The target is a type II toxin-antitoxin system RelE/ParE family toxin from an Anaerolineales bacterium, possibly just one domain of it.

Target sequence: MKAKILWLESALQDLEALSAKDIDLILRRVDLLSTFSFMGAPMLFDEWEGYRQLICGNQRVIYQVLEDGKIIEIAYIRHTCQHL

Starting antibody Fv, numbered sequentially along each chain: VH: EVQLLESGGGLVQPGGSLRLSCAASGFTFRFAPMSWVRQAPGKGLEWVSAIKYKPSDTYYADSVKGRFTISRDNSKNTLYLQMNSLRDEDTAVYYCAKNSNYYRISYSDDWGQGTLVTVSS VL: DIQMTQSPSSLSASVGDRVTITCQASQDIGYSLNWYQQRPGKAPKLLIFEADSLETGVPSRFSGSGSGTDFTFTISSLQPEDIATYYCQQDDNNPLTFGQGTKLEIK

Here is the predicted structure of the unmutated complex.
């Protein structure tokens, strides 16, 4: 059973700023979350409670698993060197 | 609010050509895969073509392959279907549809109201 | 190509009735089965995706079930506004294919 991937406008804006290669990698890796919702690592800070990160090359995709795993919400994309 | 508005339908003779347009708003068009789905009068739905965010990633039903060309202009938020060598069996309402998944061609969560193409001698 | 067969082709029922429509795939498609509603003169509208998941804003009287090759769509209590043709559609493989449709009428 595959979860629905919902992209927030913030994440789409972040994605728009990236190279074509990074966009393609991110879209492919994010699609895997529909089947493997927890493949990203949990974010361990209180401000990020409930968020996970999926590493895609030099980018991290910040997302939540919602509705008992039926929805994956993509919230932000941050460079791996960027402070969270 | 997602809105899809098809245009360019009309009456054309067999062997003729027509270009359909779909104006999109209310979502980030650039990344969304888009589809054309048609419905002949009194008949069911038939998937015709799809295009992913990369414009070179195009897909066609066998019935239209080589005759129809799907394309997109992301600067105008517009989807196109160039239809050549039209046949009587191409007569249908043509719907523009937004794919829900950004990577795979999958179900469509928003649809336009359609534009009628009539191919008749 | 994956062929999708709906049953029945048409159906007449009363307000308040439970309505069941079936869809059979010519090969195993897992859960990759969707249901659309098309009201007379209108565009299709997505109701159910991934066999059993309700699209946002769709009333809870609509439901779906099944996997593999056999799928069921149910309206638990038929309402007058549910007059439409209903289509199943697989998205496991290209080309995407629809069932022939089930025309639902109110007695």
């Amino acid at each position: 059973m595959k979860a629905k991937i919902l992209w927030l406008e913030s994440a789409l804006q972040d994605l728009e700023a990236l190279s074509a290669k990074d966009i393609d990698l991110i879209l492919r890796r994010v699609d895997l979350l529909s089947t493997f919702s927890f493949m990203g690592a949990p974010m361990l800070f209180d401000e990020w409670e409930g968020y996970r990160q999926l590493i895609c090359g030099n980018q991290r995709v910040i997302y939540q698993v919602l509705e008992d795993g039926k929805i994956i919400e993509i919230a932000y994309i941050r460079h791996t060197c960027q402070h969270l | 609010e997602v809105q899809l508005l098809e245009s360019g339908g009309g009456l054309v003779q067999p062997g003729g050509s027509l270009r359909l347009s779909c104006a999109a708003s209310g979502f980030t068009f650039r990344f969304a895969p888009m589809s054309w789905v048609r419905q002949a009068p009194g008949k069911g739905l038939e998937w015709v073509s799809a295009i992913k965010y990369k414009p070179s990633d195009t897909y066609y039903a066998d019935s239209v392959k080589g005759r129809f060309t799907i394309s997109r202009d992301n600067s105008k938020n517009t989807l196109y279907l160039q239809m050549n060598s039209l046949r009587d069996e191409d007569t249908a309402v043509y719907y523009c549809a937004k794919n829900s998944n950004y990577y795979r061609i999958s179900y469509s969560d928003d649809w336009g109201q359609g534009t009628l193409v009539t191919v008749s001698s | 190509d994956i062929q999708m067969t709906q049953s029945p082709s048409s159906l007449s029922a009363s307000v308040g009735d439970r309505v069941t429509i079936t869809c059979q795939a010519s090969q195993d498609i897992g859960y990759s089965l969707n249901w659309y509603q098309q009201r007379p003169g209108k565009a299709p509208k997505l109701l159910i995706f991934e066999a059993d998941s309700l699209e946002t804003g769709v009333p809870s009287r609509f439901s779906g079930s099944g996997s593999g090759t056999d799928f069921t769509f149910t309206i638990s209590s038929l309402q007058p506004e549910d007059i439409a043709t209903y289509y199943c559609q697989q998205d496991d493989n290209n080309p995407l294919t629809f069932g022939q449709g089930t025309k639902l009428e109110i007695k």

Every structure and outcome here is computed, and none has been confirmed by experiment.

## Mutant 1: CDR-H3 and CDR-L2

What happens to binding when the starting antibody, our first parent, carries heavy-chain Tyr102Val/light-chain Ser53Asp? Tyr102 rests against target Trp7 and Leu12, while Ser53 has no steady contact.

Prediction: Binding probably deteriorates, so the parent stays.

Val102 keeps target Trp7 but trades Leu12 for Leu27, and Asp53 forms a salt bridge with target Lys70. Heavy-chain Asn101 loses its hydrogen bond to target Asp31. Valine may be too small here, though either replacement could be responsible.

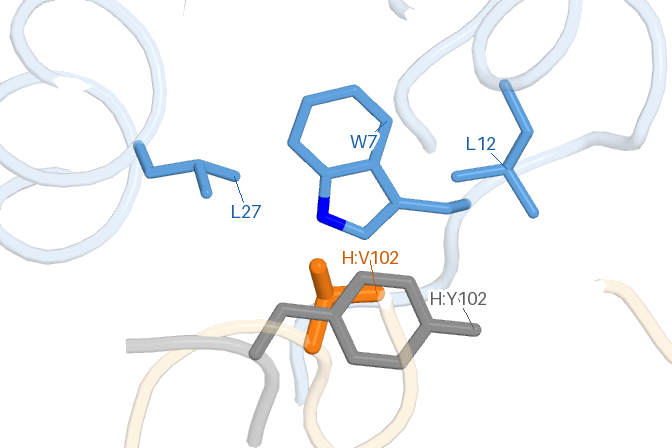
Heavy-chain Tyr102Val, with the old side chain gray, the new one orange, and target Trp7, Leu12 and Leu27 blue. In every panel, a dashed line is a polar contact in that particular model; the text counts only contacts that most of the models share.

## Mutant 2: Two CDR-L2 positions

Does light-chain Glu50Ile/Ser53Leu make the association less stable? Glu50 lies against target Met1 and Lys2 and hydrogen-bonds to the Lys2 backbone; Ser53 has no regular partner.

Prediction: Yes, association is expected to be less stable. Neither replacement is kept.

Ile50 makes no lasting contact, and Leu53 only grazes target Lys70. Isoleucine's side chain cannot hydrogen-bond, so the pair probably gives up a polar anchor for very little.

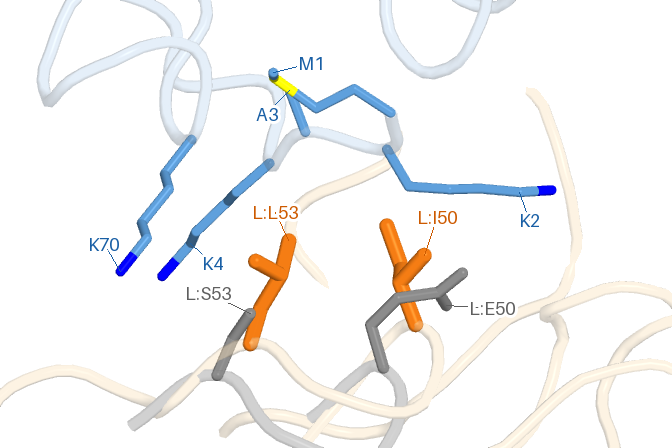
Light-chain Glu50Ile/Ser53Leu with target Met1, Lys2, Ala3, Lys4 and Lys70.

## Mutant 3: Heavy-chain position 103

Should I prioritize heavy-chain Tyr103Lys when choosing binders to make? This CDR-H3 tyrosine lies along a target helix, touching Leu27, Arg28 and Asp31.

Prediction: No, deprioritize it; computed binding falls sharply.

Lys103 touches the same residues, while light-chain Glu50 loses its hydrogen bond to target Lys2. A flexible chain probably covers this surface less well than a flat ring, and its positive charge may sit poorly near target Arg28.

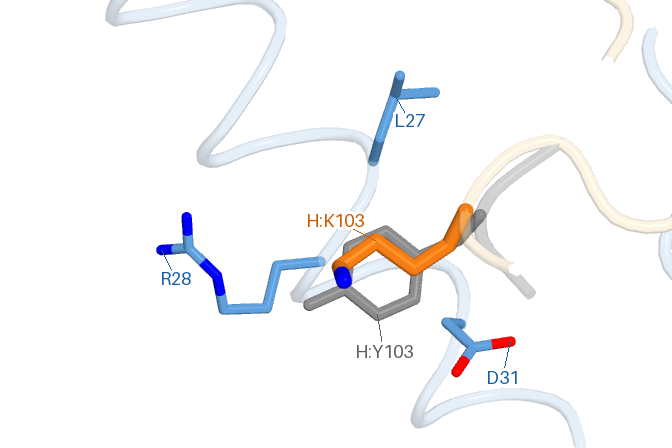
Heavy-chain Tyr103Lys with target Leu27, Arg28 and Asp31.

## Mutant 4: CDR-H1 and CDR-H2

Is binding increased, decreased or unchanged by heavy-chain Phe31Leu/Tyr53Phe? Phe31 contacts target Leu15, Glu16 and Ile23. Tyr53 meets target Ile23 and Leu27 and hydrogen-bonds to the Asp24 backbone.

Prediction: About unchanged in the model, and the parent stays.

Leu31 keeps the same partners. Phe53 gives up the hydrogen bond but adds packing against target Ala20 and Asp24. Elsewhere, heavy-chain Tyr102 reaches target Leu27, and light-chain Glu50 loses its hydrogen bond. Both replacements preserve hydrophobic character, and the gains and losses may cancel.

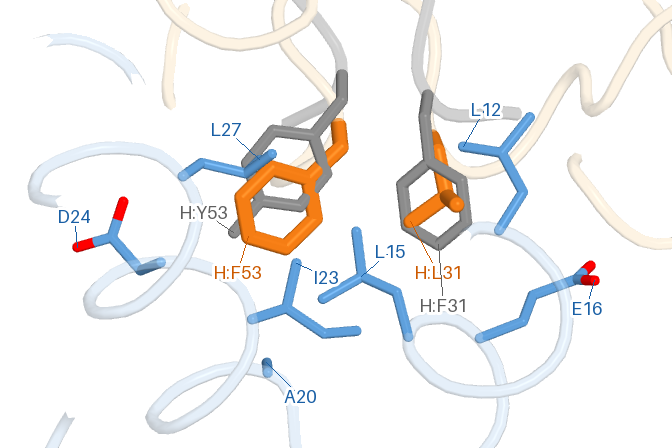
Heavy-chain Phe31Leu/Tyr53Phe with target Leu15, Glu16, Ala20, Ile23, Asp24 and Leu27.

## Mutant 5: Heavy-chain position 31

Any binding benefit from heavy-chain Phe31Trp? The phenylalanine sits against target Leu15, Glu16 and Ile23.

Prediction: None. It's a predicted liability and is dropped.

Trp31 adds target Leu12, and salt bridges to target Lys2 and Lys4 appear elsewhere. However, heavy-chain Arg104 loses its salt bridge to target Asp31, light-chain Tyr31 leaves target Met1, and light-chain Glu50 loses its backbone hydrogen bond. The larger ring may nudge the whole antibody out of position.

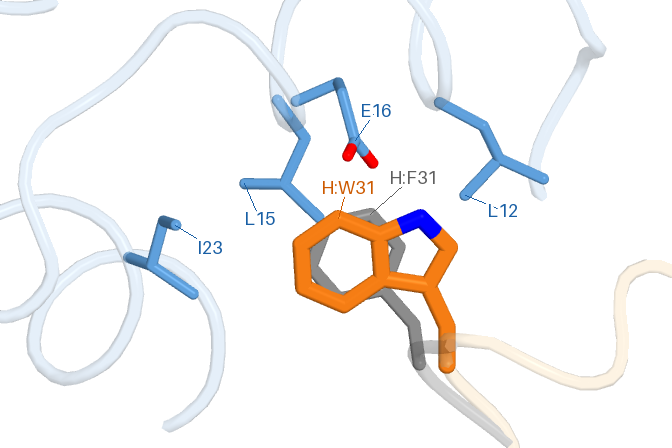
Heavy-chain Phe31Trp with target Leu12, Leu15, Glu16 and Ile23.

## Mutant 6: CDR-H2 and CDR-L2

What happens to binding with heavy-chain Tyr53Trp/light-chain Asp52Ser? Tyr53 touches target Ile23 and Leu27 and hydrogen-bonds to the Asp24 backbone. Asp52 just brushes target Met1.

Prediction: Binding probably improves, and this mutant becomes the parent.

Trp53 loses the hydrogen bond but spreads across target Ala20, Ile23, Asp24 and Leu27, while Ser52 remains marginal. Phenylalanine reached the same residues in mutant 4, so tryptophan's broader ring may bury them more fully. Removing the light-chain charge could also contribute.

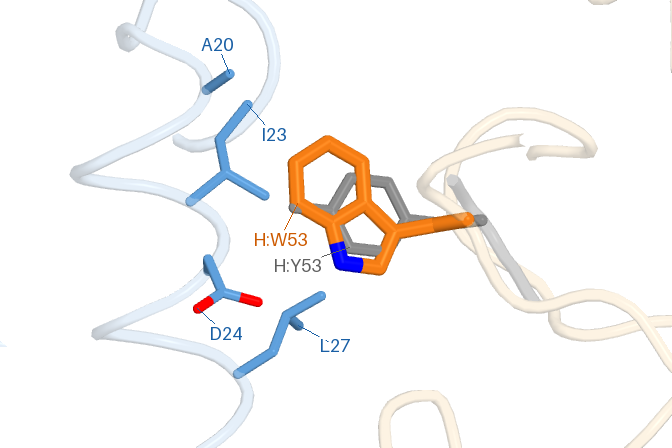
Heavy-chain Tyr53Trp with target Ala20, Ile23, Asp24 and Leu27.

## Mutant 7: Light-chain position 53

Does light-chain Ser53Trp make the association less stable? In the new parent, this serine makes only glancing contact with target Met1.

Prediction: No, modelled association becomes more stable. This is the new parent.

Trp53 contacts target Met1, Lys2, Ala3 and Lys70. Light-chain Phe49 now touches target Lys70 too, the light-chain Leu54 backbone hydrogen-bonds to it, and heavy-chain Thr28 hydrogen-bonds to target Glu9. The large ring probably bridges the target's N-terminus and Lys70, using the lysines' hydrocarbon stems as packing surface.

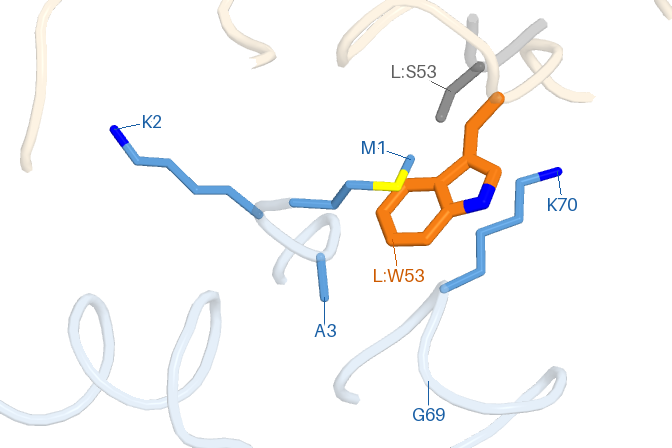
Light-chain Ser53Trp with target Met1, Lys2, Ala3, Gly69 and Lys70.

## Mutant 8: Light-chain positions 49 and 50

Should I prioritize light-chain Phe49Ile/Glu50Asp? Phe49, a framework residue, rests on target Lys4 and Lys70. Glu50 contacts target Met1 and Lys2, including the Lys2 backbone hydrogen bond.

Prediction: No, deprioritize it; predicted binding falls steeply.

Ile49 has no steady partner, and Asp50 scarcely reaches target Lys2. The hydrogen bonds to target Glu9 and Lys70 also disappear. Each replacement preserves the broad chemistry but shortens the side chain, suggesting that reach matters here.

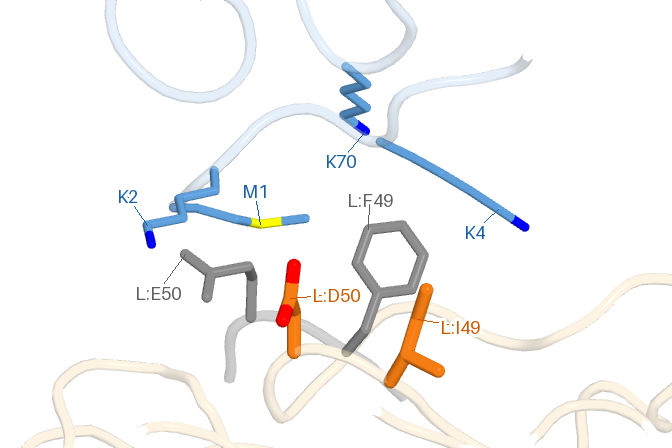
Light-chain Phe49Ile/Glu50Asp with target Met1, Lys2, Lys4 and Lys70.

## Mutant 9: CDR-H2 and the light-chain framework

How would you classify the effect of heavy-chain Trp53His/light-chain Phe49Tyr on binding? Trp53 covers target Ala20, Ile23, Asp24 and Leu27; Phe49 touches target Lys4 and Lys70.

Prediction: Decreased, by computation. The parent stays.

His53 hydrogen-bonds to target Asp24 but otherwise keeps only Leu27, and Tyr49 keeps only target Lys4. The hydrogen bonds to target Glu9 and Lys70 vanish. The new polar contact probably cannot repay these losses.

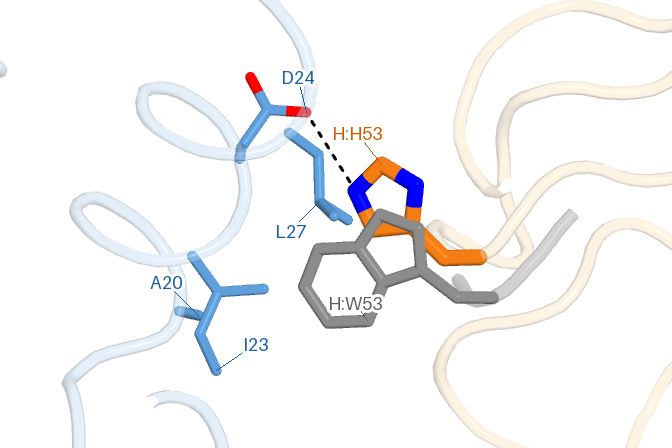
Heavy-chain Trp53His with target Ala20, Ile23, Asp24 and Leu27.

## Mutant 10: CDR-L3

Any binding benefit from light-chain Asn93Ser? The asparagine has no consistent contact with the target.

Prediction: No benefit or harm is expected, and Asn93 stays.

Ser93 makes no contact either. Exchanging small polar residues away from the interface probably leaves the target facing the same surface.

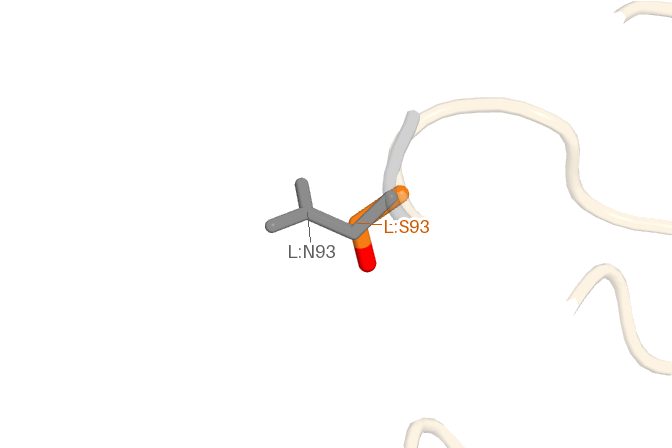
Light-chain Asn93Ser, with no target residue close enough to draw.

## Mutant 11: Heavy-chain 101 and light-chain 54

What happens to binding with heavy-chain Asn101His/light-chain Leu54Asn? Asn101 hydrogen-bonds to target Asp31, and Leu54 uses its backbone to hydrogen-bond to target Lys70.

Prediction: Binding probably stays level, so the parent is retained.

His101 exchanges the Asp31 bond for contact with target Lys4, perhaps an even trade. Asn54 keeps the Lys70 bond, as suits an interaction made by the main chain.

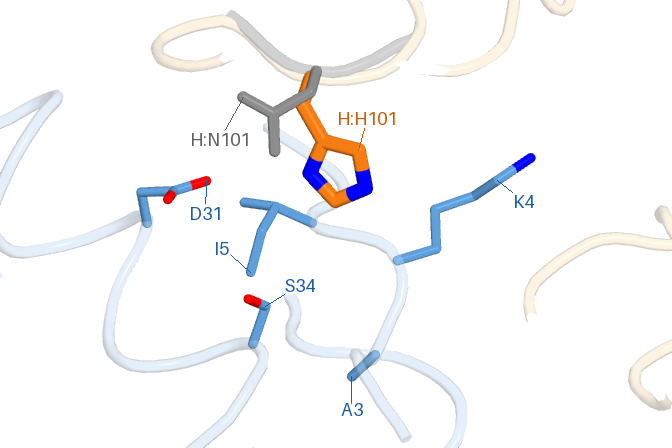
Heavy-chain Asn101His with target Ala3, Lys4, Ile5, Asp31 and Ser34.

## Mutant 12: CDR-H3 and CDR-L1

Does heavy-chain Tyr107Asn/light-chain Ser32Lys make the association less stable? Tyr107 lightly touches target Lys4, and Ser32 skims target Lys2.

Prediction: Yes, modelled association is much less stable. Both replacements are dropped.

Asn107 loses contact, and Lys32 puts a positive charge near target Lys2, which already has heavy-chain Arg104 nearby. Packing against target Met1, Asp31 and Lys70 thins out elsewhere. Repulsion is a plausible cause, although removing the tyrosine may also count.

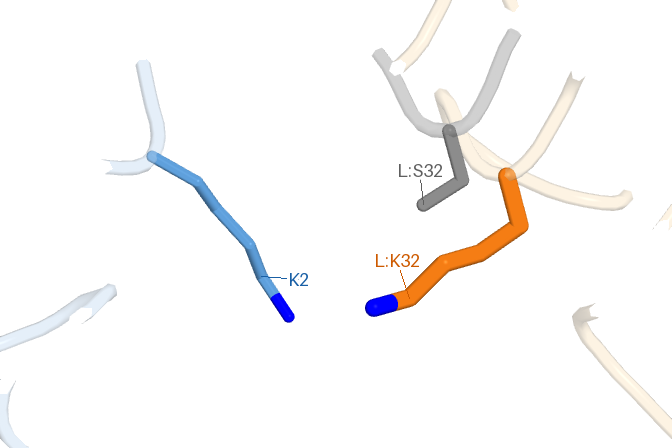
Light-chain Ser32Lys with target Lys2.

## Mutant 13: Two CDR-H3 tyrosines

Should I prioritize heavy-chain Tyr103Gln/Tyr107His? Tyr103 lies over target Leu27, Arg28 and Asp31, while Tyr107 grazes target Lys4.

Prediction: No, deprioritize it; binding is expected to fall.

Gln103 keeps the same neighbors, but His107 loses contact. Heavy-chain Arg30 gains a hydrogen bond to the target Glu16 backbone as Thr28 loses its bond to target Glu9. Glutamine is neutral, so if position 103 drives the decline, the missing ring likely matters apart from charge.

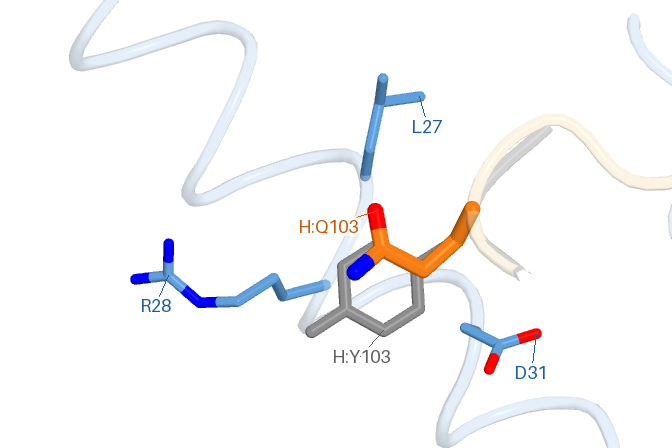
Heavy-chain Tyr103Gln with target Leu27, Arg28 and Asp31.

## Mutant 14: Heavy-chain positions 28 and 107

Is binding increased, decreased or unchanged by heavy-chain Thr28Pro/Tyr107Gln? Thr28, in CDR-H1, hydrogen-bonds to target Glu9 and touches Leu12. Tyr107 sits at the fringe of target Lys4.

Prediction: Decreased in the model. The parent stays.

Pro28 keeps target Leu12 but has no donor for Glu9, and Gln107 makes no steady contact. Light-chain Phe49 and Leu54 also let go of target Lys70. The lost hydrogen bonds may explain the decline, though neither replacement is tested alone.

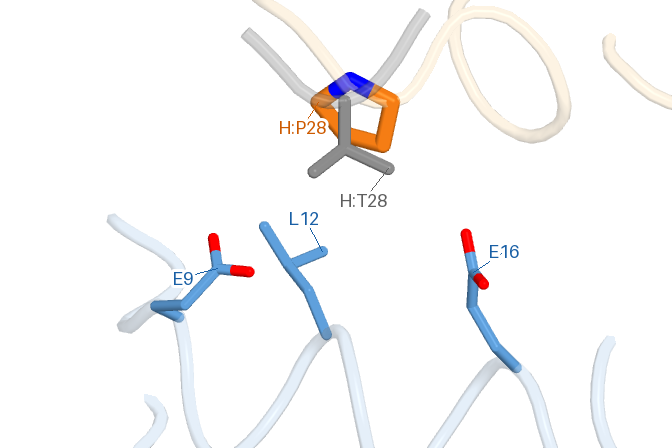
Heavy-chain Thr28Pro with target Glu9, Leu12 and Glu16.

## Mutant 15: Heavy-chain positions 33 and 102

Any binding benefit from heavy-chain Pro33Ile/Tyr102Leu? Pro33 has no steady target contact, and Tyr102 leans on target Trp7 and Leu12.

Prediction: Yes, a predicted benefit. This mutant becomes the parent.

Leu102 contacts target Trp7 and Leu27, while Ile33 remains out of contact. Valine had the same partners in mutant 1, so contacts alone don't explain the gain. Leucine's extra length may fill this hydrophobic patch better, or replacing proline may help CDR-H1 settle.

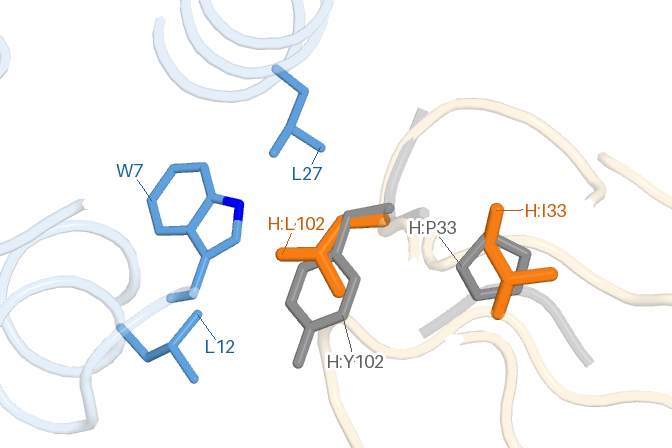
Heavy-chain Pro33Ile/Tyr102Leu with target Trp7, Leu12 and Leu27.

## Mutant 16: Heavy-chain 102 and light-chain 53

What happens to binding with heavy-chain Leu102Tyr/light-chain Trp53Phe? Leu102 touches target Trp7 and Leu27; Trp53 spans target Met1, Lys2, Ala3 and Lys70.

Prediction: Binding probably deteriorates, and the parent stays.

Tyr102 adds target Leu12, but Phe53 loses target Lys2 and Ala3. Heavy-chain Asp109 gains a salt bridge to target Lys4, while heavy-chain Thr28, Asn101 and Tyr107 each lose an interaction. The smaller light-chain ring probably covers too little, though the restored tyrosine may share responsibility.

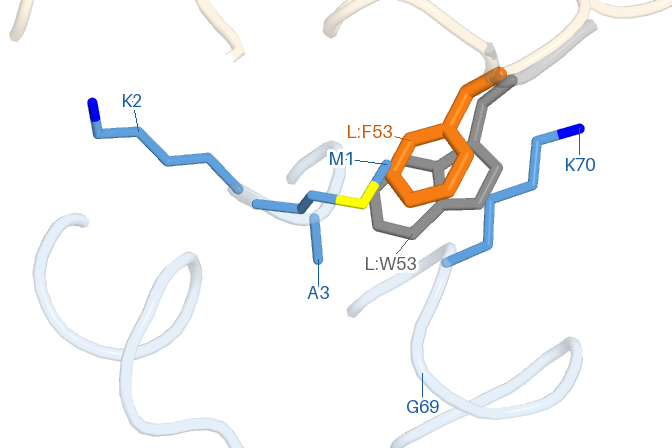
Light-chain Trp53Phe with target Met1, Lys2, Ala3, Gly69 and Lys70.

## Mutant 17: Heavy-chain positions 100 and 103

Does heavy-chain Ser100Tyr/Tyr103Arg make the association less stable? Ser100 brushes target Lys4 and Ile5, and Tyr103 contacts target Leu27, Arg28 and Asp31.

Prediction: Yes, association is computed to be less stable. Neither replacement is kept.

Tyr100 settles against target Lys4, and Arg103 keeps the tyrosine's partners. As with lysine and glutamine, a flexible polar chain seems a poor substitute for the ring, although Tyr100 could contribute.

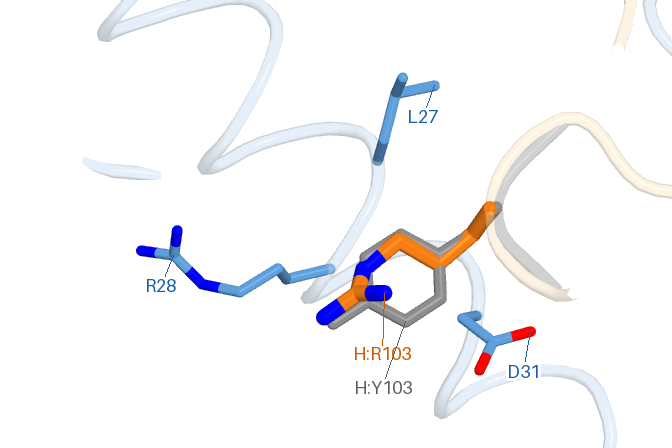
Heavy-chain Ser100Tyr/Tyr103Arg with target Leu27, Arg28 and Asp31.

## What this target wants

The best design is mutant 15, carrying heavy-chain Pro33Ile/Tyr53Trp/Tyr102Leu and light-chain Asp52Ser/Ser53Trp. It is predicted to bind far better than the starting antibody, with a confidently modelled interface.

Final sequence: VH: EVQLLESGGGLVQPGGSLRLSCAASGFTFRFAIMSWVRQAPGKGLEWVSAIKWKPSDTYYADSVKGRFTISRDNSKNTLYLQMNSLRDEDTAVYYCAKNSNLYRISYSDDWGQGTLVTVSS VL: DIQMTQSPSSLSASVGDRVTITCQASQDIGYSLNWYQQRPGKAPKLLIFEASWLETGVPSRFSGSGSGTDFTFTISSLQPEDIATYYCQQDDNNPLTFGQGTKLEIK

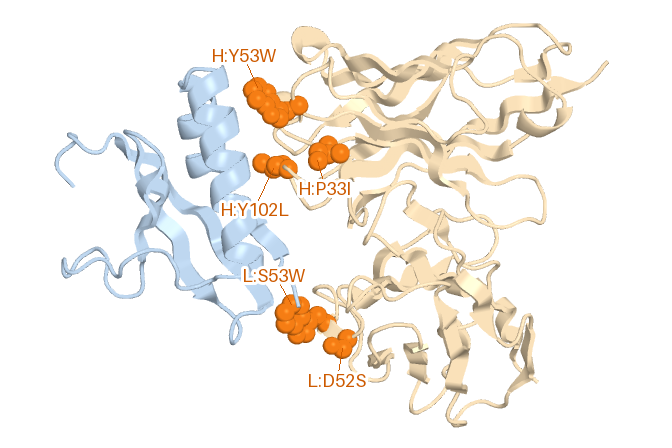
The final complex, with the target pale blue, the antibody pale orange, and side chains that differ from the start as orange spheres.

On the target's helices, the predictions favor hydrophobic coverage from the heavy chain: a medium-sized residue such as Phe31 against target Leu15 and Ile23, Trp53 across target Ala20, Ile23, Asp24 and Leu27, and Tyr103 over target Leu27 and Arg28. Heavy-chain Leu102 meets target Trp7 and Leu27, though its benefit is not separated from that of Ile33. Around this core, heavy-chain Lys54 and Arg104 form salt bridges with target Asp24 and Asp31, and Thr28 hydrogen-bonds to target Glu9.

At the target's lysine-rich N-terminus and Lys70, the predictions favor light-chain aromatics and acids with enough reach. Trp53 has the clearest support, alongside Phe49, Glu50 at the target Lys2 backbone, and Glu55 paired with target Lys4.

They disfavor tryptophan at heavy-chain 31 and lysine at heavy-chain 103. With less certainty, because the replacements come in pairs, they also argue against other flexible polar residues at heavy-chain 103, removing heavy-chain Tyr107, shortening light-chain 49 and 50, and adding positive charge beside target Lys2.